Mutating a minibinder against ubiquitin-like small modifier protein 1

The target is ubiquitin-like small modifier protein 1 from Symbiobacterium.

Target sequence: MRIRLYGLLRDAAERQTALEMDVCEGETVGSLIDRLVAKYPRMRPLLFERPGVLYRHVMIVRNGRDVRDGEGLATPVLPDDEMAIFPPSAGG

Starting binder sequence: SELEEALLRLVREMRKSLPSPDDDEVIRLFEKLLKEYDNEEIKARLKSYFYDFLEYREERRKEQQQ

Predicted starting complex, target first:
Amino acid sequence: MRIRLYGLLRDAAERQTALEMDVCEGETVGSLIDRLVAKYPRMRPLLFERPGVLYRHVMIVRNGRDVRDGEGLATPVLPDDEMAIFPPSAGG
Amino acid sequence: SELEEALLRLVREMRKSLPSPDDDEVIRLFEKLLKEYDNEEIKARLKSYFYDFLEYREERRKEQQQ
């Protein structure tokens, strides 16, 4: 699964613009992001206002569609999916 | 805050534009939104976010052509 990173997320990911991650059985957007921030801990304050709650101005796009138009963090993900994570507010 | 509200409005417009292949229409909508703000720091933050979104749209188009 390909994950595109924008804004300050690139700095938190050691200047990577995109990542490949394996998809675990039963994986959701939320569990994938948890594994991502476990690998790159500096992403956590850029994405989450508080535990389990994304900043409202963080946009996550799966296969060309905002996850908030679906099940949000509970949205299932598949190995062939593409995800883009758009920047936290620089002040956020 | 005014900045947070501006960013949320931008996100809403960007979300609605995702199905559209027409970057010119998306840019016009962004420029209309930008005119509602006089604060240069807010405008800079909106531009930075929107340009990342345009980069995403271009990269997605390139991969769909492959």

However plausible they look, the structures and binding effects described here are computed predictions, not measurements.

Step 1. In the starting binder, the first parent, Leu10 has no steady target contact, while Tyr49 hydrogen-bonds to the backbone of target His57 and Met59 and rests against Phe86 and Pro87. Which way does Leu10Ile + Tyr49Phe shift affinity? Prediction: Neither way; affinity is likely unchanged, and the parent stays. Phe49 lacks the hydroxyl for those bonds but lies against target Met59 and Phe86, so nonpolar contact may compensate.

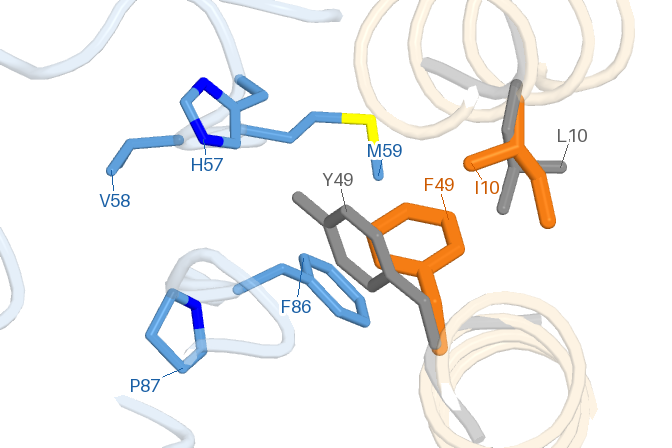
Leu10Ile + Tyr49Phe near target His57, Met59 and Phe86, with old side chains gray, new ones orange and target residues blue. Here and below, any dashes link polar atoms that lie close in one sampled model; a bond that most other predictions lack is treated as absent in the text.

Step 2. Binder Lys16 has no steady target contact; Arg45 hydrogen-bonds to target Ser89 and touches Ala90. What is the call on Lys16Gln + Arg45Ala: keep, cut or indifferent? Prediction: Keep; modelled binding improves, and this becomes the parent. Gln16 stays off the interface, and Ala45 only grazes the same loop. Not having to immobilize a long arginine may help, though neither mutation is tested alone.

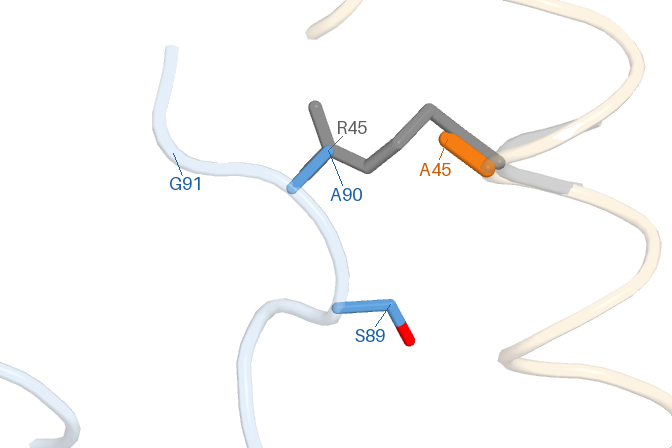
Arg45Ala beside target Ser89, Ala90 and Gly91.

Step 3. Binder Leu8 leans on target Arg56 and His57, and binder Val11 on His57 and Met59. Would Leu8Asp + Val11Tyr mature affinity? Prediction: No, it likely erodes affinity, so the parent stays. Asp8 forms a salt bridge with target Arg56, and Tyr11 hydrogen-bonds to target Asp66 and Arg68, but binder Tyr49 loses its backbone bonds to Met59 and Phe86. The new polar contacts may not repay that loss and the missing leucine.

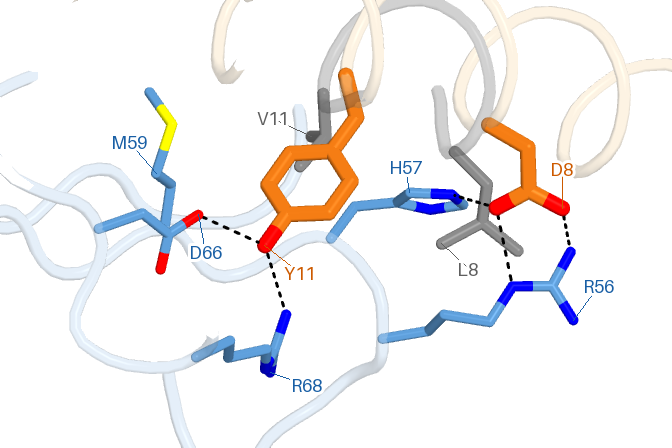
Leu8Asp + Val11Tyr with target Arg56, His57, Asp66 and Arg68.

Step 4. Binder Val26 makes no lasting target contact; Tyr49 bonds to the target backbone at His57, Met59 and Phe86. Is Val26Ala + Tyr49Phe worth synthesizing for tighter binding? Prediction: Probably not; computed binding looks unchanged, and the parent stays. Phe49 again settles on target Met59 and Phe86, suggesting that the hydroxyl is dispensable.

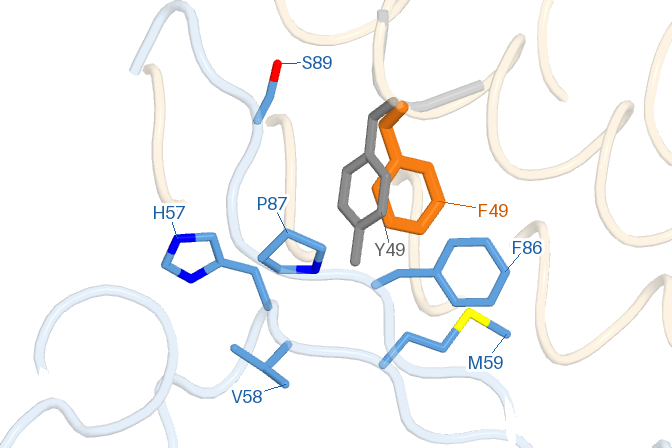
Tyr49Phe with target His57, Met59 and Phe86.

Step 5. Binder Arg15 touches target Asp66 and pairs with Asp69; binder Glu55 touches target Tyr6 and pairs with Arg10. In which direction does Arg15Phe + Glu55Trp move affinity? Prediction: Downward; affinity likely drops sharply, and the variant is discarded. No reliable bound arrangement emerges, plausibly because bulky aromatics cannot replace the salt bridges.

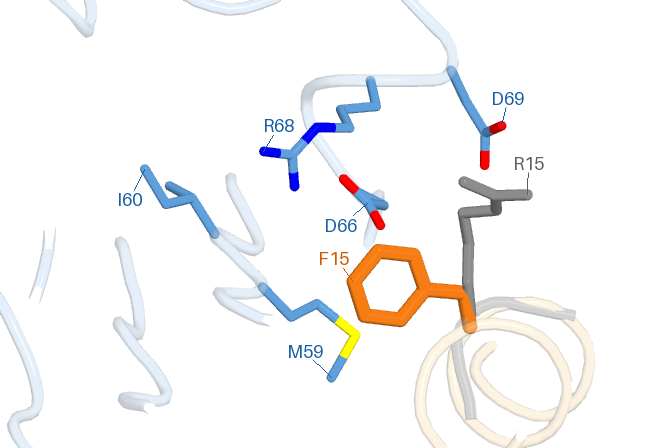
Arg15Phe overlaid on the parent's pose, near target Asp66, Arg68 and Asp69.

Step 6. Binder Glu55 pairs with target Arg10, while binder Arg60 pairs with target Glu82 and contacts Asn63 and Gly64. Keep, cut or indifferent for Glu55Arg + Arg60Pro? Prediction: Cut; expected binding is far worse. The binder cannot be placed with confidence. Arg55 would face a like charge, and proline may distort the binder's third helix.

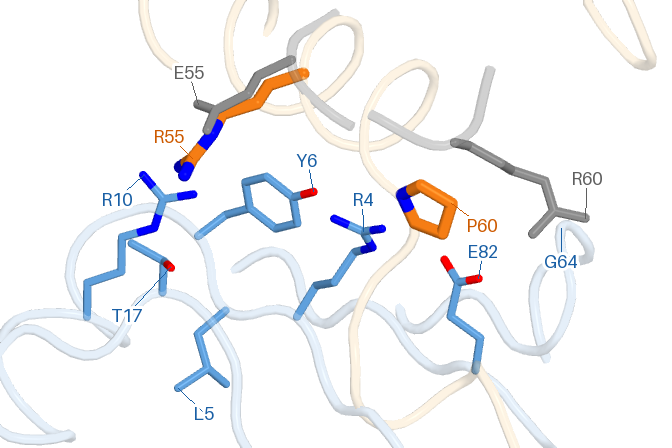
Glu55Arg + Arg60Pro overlaid on the parent's pose, near target Arg10, Gly64 and Glu82.

Step 7. Binder Arg15 pairs with target Asp69, and binder Tyr49 sits on Phe86 while bonding to the target backbone. Does Arg15Lys + Tyr49Lys count as affinity-maturing? Prediction: No, it likely erodes affinity severely and is dropped. The bound geometry is uncertain. Since position 15 keeps its charge, the likelier culprit is lysine replacing a ring on a nonpolar surface.

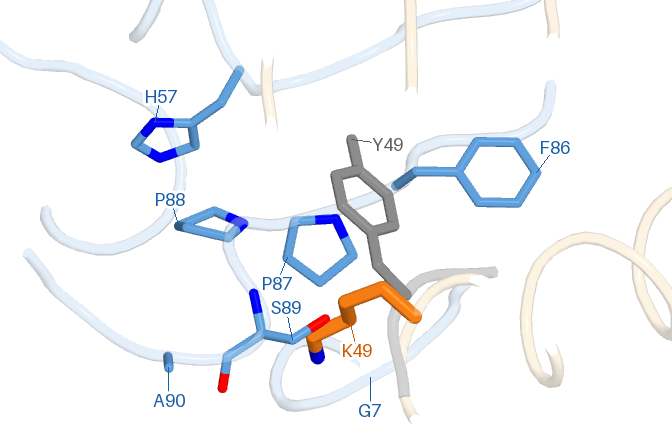
Tyr49Lys overlaid on the parent's pose, near target His57, Phe86 and Pro88.

Step 8. Binder Phe53 covers target Met59 and Phe86; binder Glu55 meets Tyr6 and Arg10. Is Phe53Trp + Glu55Val worth making for a tighter complex? Prediction: No, it is expected to bind far worse. Trp53 additionally reaches target Val61, and binder Glu59 engages Arg4 and Tyr6, but Val55 loses the salt bridge and hardly reaches Tyr6. That loss, or crowding by tryptophan, may outweigh the gains.

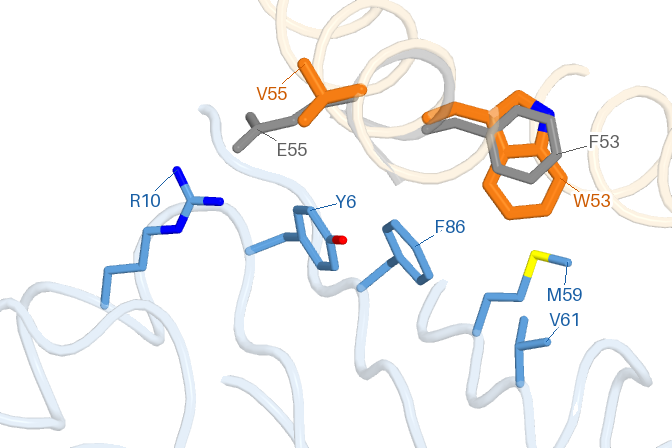
Phe53Trp + Glu55Val with target Tyr6, Arg10, Met59, Val61 and Phe86.

Step 9. Binder Glu4 hydrogen-bonds to target His57, and binder Phe53 lies on Met59 and Phe86. Where does Glu4Ala + Phe53Gln take affinity? Prediction: Steeply downward in the model, so the parent stays. No dependable complex is found. Polar glutamine probably suits this greasy patch poorly, though the lost hydrogen bond could contribute.

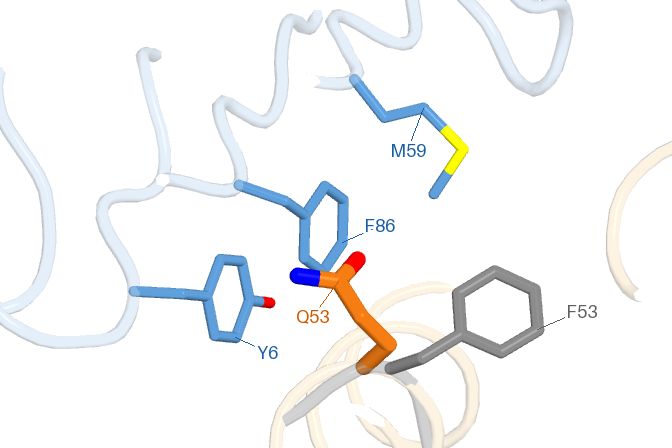
Phe53Gln overlaid on the parent's pose, near target Tyr6, Met59 and Phe86.

Step 10. Binder Tyr49 rests on target Phe86, while binder Tyr56 spans Tyr6, Val61, Ala84 and Phe86. Is Tyr49Asn + Tyr56Lys one to keep, cut or shrug at? Prediction: Cut; computed binding worsens greatly. The binder's placement is unresolved, presumably because polar side chains replace rings that cover the target's hydrophobic sheet.

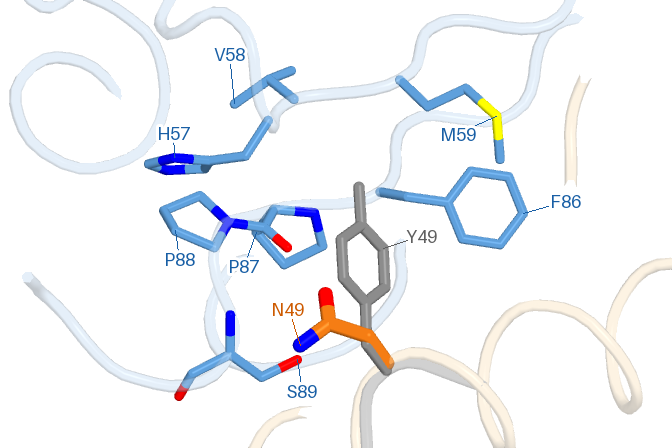
Tyr49Asn overlaid on the parent's pose, near target His57, Met59 and Phe86.

Step 11. Binder Leu3 touches target Ala90, and binder Phe53 contacts Met59 and Phe86. Would Leu3Met + Phe53Leu be a maturing change? Prediction: No, predicted affinity falls a long way, and the parent stays. Leu53 keeps the same partners, but Met3 has no steady contact and binder Met14 leaves target Met59. These modest changes do not fully explain the drop; leucine may fill the site less well than a ring.

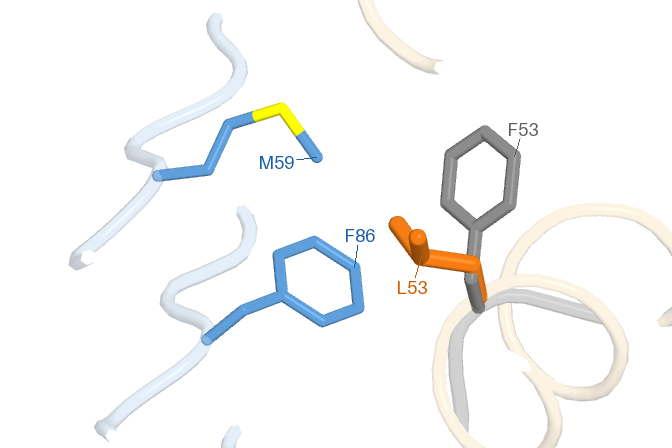
Phe53Leu against target Met59 and Phe86.

Step 12. Binder Glu55 contacts target Tyr6 and Arg10, while binder Glu59 just brushes Arg4. Does Glu55Leu + Glu59Asn merit synthesis? Prediction: No, its modelled binding is far weaker. Leu55 still touches target Tyr6, and Asn59 skims Arg4 and Tyr6. The lost Arg10 salt bridge is the likely cause, consistent with steps 5, 6 and 8, although both mutations remove negative charge near target arginines.

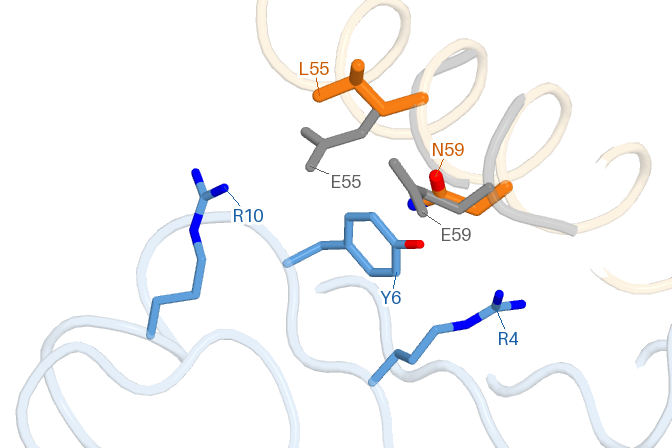
Glu55Leu + Glu59Asn with target Arg4, Tyr6 and Arg10.

Step 13. Binder Leu18 nestles against target Val61, Arg65 and Asp66; binder Tyr49 engages His57, Met59 and Phe86. Which way does affinity go with Leu18Asp + Tyr49Ser? Prediction: Downward; it likely plunges, and neither mutation is retained. Asp18 loses steady contact, and Ser49 only grazes target Ser89. Both are probably too small and polar to replace the lost packing.

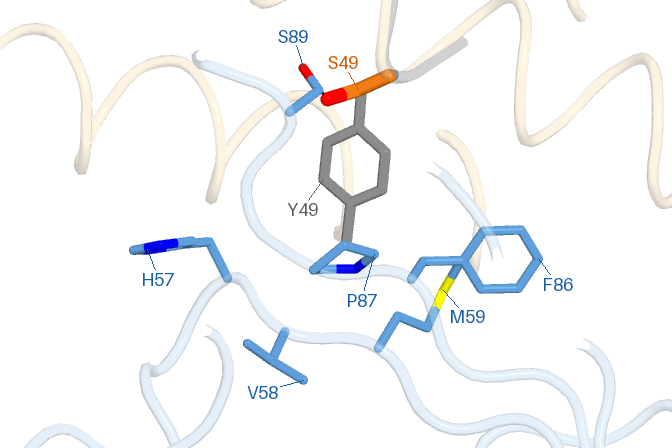
Tyr49Ser with target Met59, Phe86 and Ser89.

Step 14. Binder Val11 touches target His57 and Met59, whose backbone also bonds to binder Tyr49. What is the call on Val11Tyr + Tyr49Phe? Prediction: Keep; predicted binding improves, and this becomes the parent. Tyr11 lies along target His57, Val58 and Met59 and hydrogen-bonds to Asp66 and Arg68, while Phe49 contacts target Met59, Phe86 and Pro88. Since steps 1 and 4 are flat, the gain plausibly comes from Tyr11's longer reach. Step 3 suggests that it needs binder Leu8, Phe49 or both alongside.

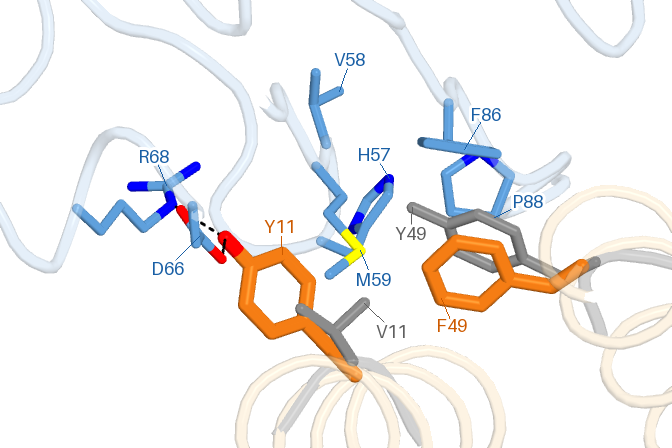
Val11Tyr + Tyr49Phe with target Met59, Asp66, Arg68, Phe86 and Pro88.

Step 15. In this parent, Glu4 scarcely reaches target His57, and Phe53 rests on target Met59. Would Glu4Asp + Phe53His mature affinity? Prediction: No, expected affinity erodes badly, and the parent stays. No trustworthy binding mode appears. With binder Glu4 so peripheral, the smaller, more polar ring at 53 is the stronger suspect.

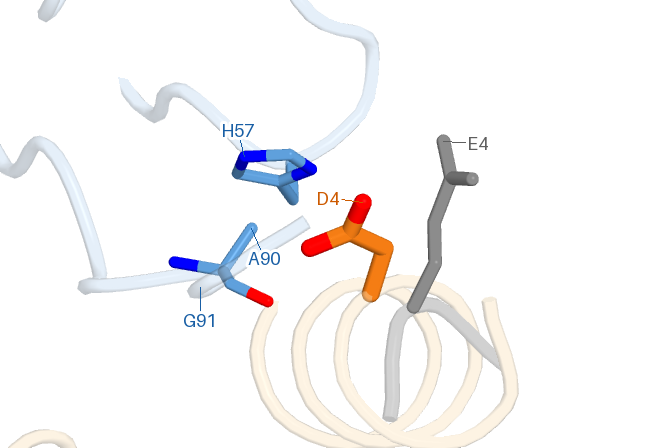
Glu4Asp overlaid on the parent's pose, near target His57, Ala90 and Gly91.

Step 16. Binder Leu3 touches target Ala90, and binder Tyr11 hydrogen-bonds to Asp66 and Arg68. Is Leu3Asp + Tyr11Trp worth synthesizing for tighter binding? Prediction: No, it is predicted to bind far worse. Trp11 still meets target His57, Met59 and Arg68 but loses the hydrogen bonds. Asp3 merely brushes target Gly92, and binder Leu7 and Phe49 leave Pro88. Either mutation could be responsible.

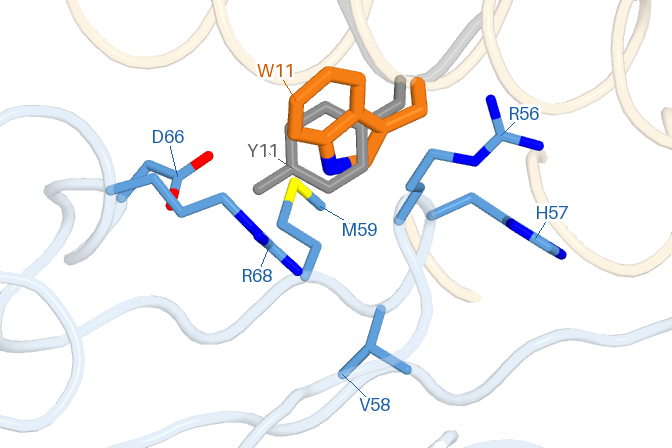
Tyr11Trp with target His57, Met59, Asp66 and Arg68.

The best design comes from step 14. It carries Val11Tyr + Lys16Gln + Arg45Ala + Tyr49Phe and is predicted to bind better than the starting binder.

Final sequence: SELEEALLRLYREMRQSLPSPDDDEVIRLFEKLLKEYDNEEIKAALKSFFYDFLEYREERRKEQQQ

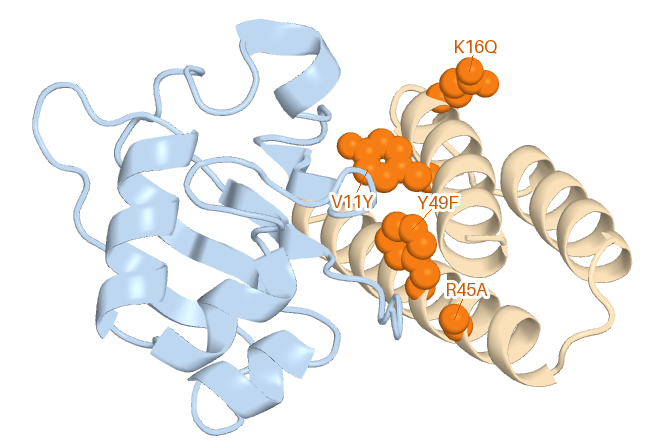
The final complex, with the target pale blue, the binder pale orange and side chains that differ from the start as orange spheres.

The predictions favor an aromatic center, with binder Phe49, Phe53 and Tyr56 covering the target's sheet around Met59, Val61 and Phe86. Position 49 accepts phenylalanine or tyrosine, whereas every variant that replaces Phe53 fares far worse. On the binder's first helix, they favor leucines at 3, 8 and 18 and, alongside Phe49, a tyrosine at 11 that reaches target Asp66 and Arg68. Binder position 45 can be small.

Around that center, they favor complementary charges: binder Glu55 opposite target Arg10, Arg15 opposite target Asp69, and Arg60 opposite target Glu82. They argue against removing these salt bridges, putting charged or small polar residues at the nonpolar contacts, or placing proline in the third helix. Because every step pairs mutations, each single-position preference remains an inference.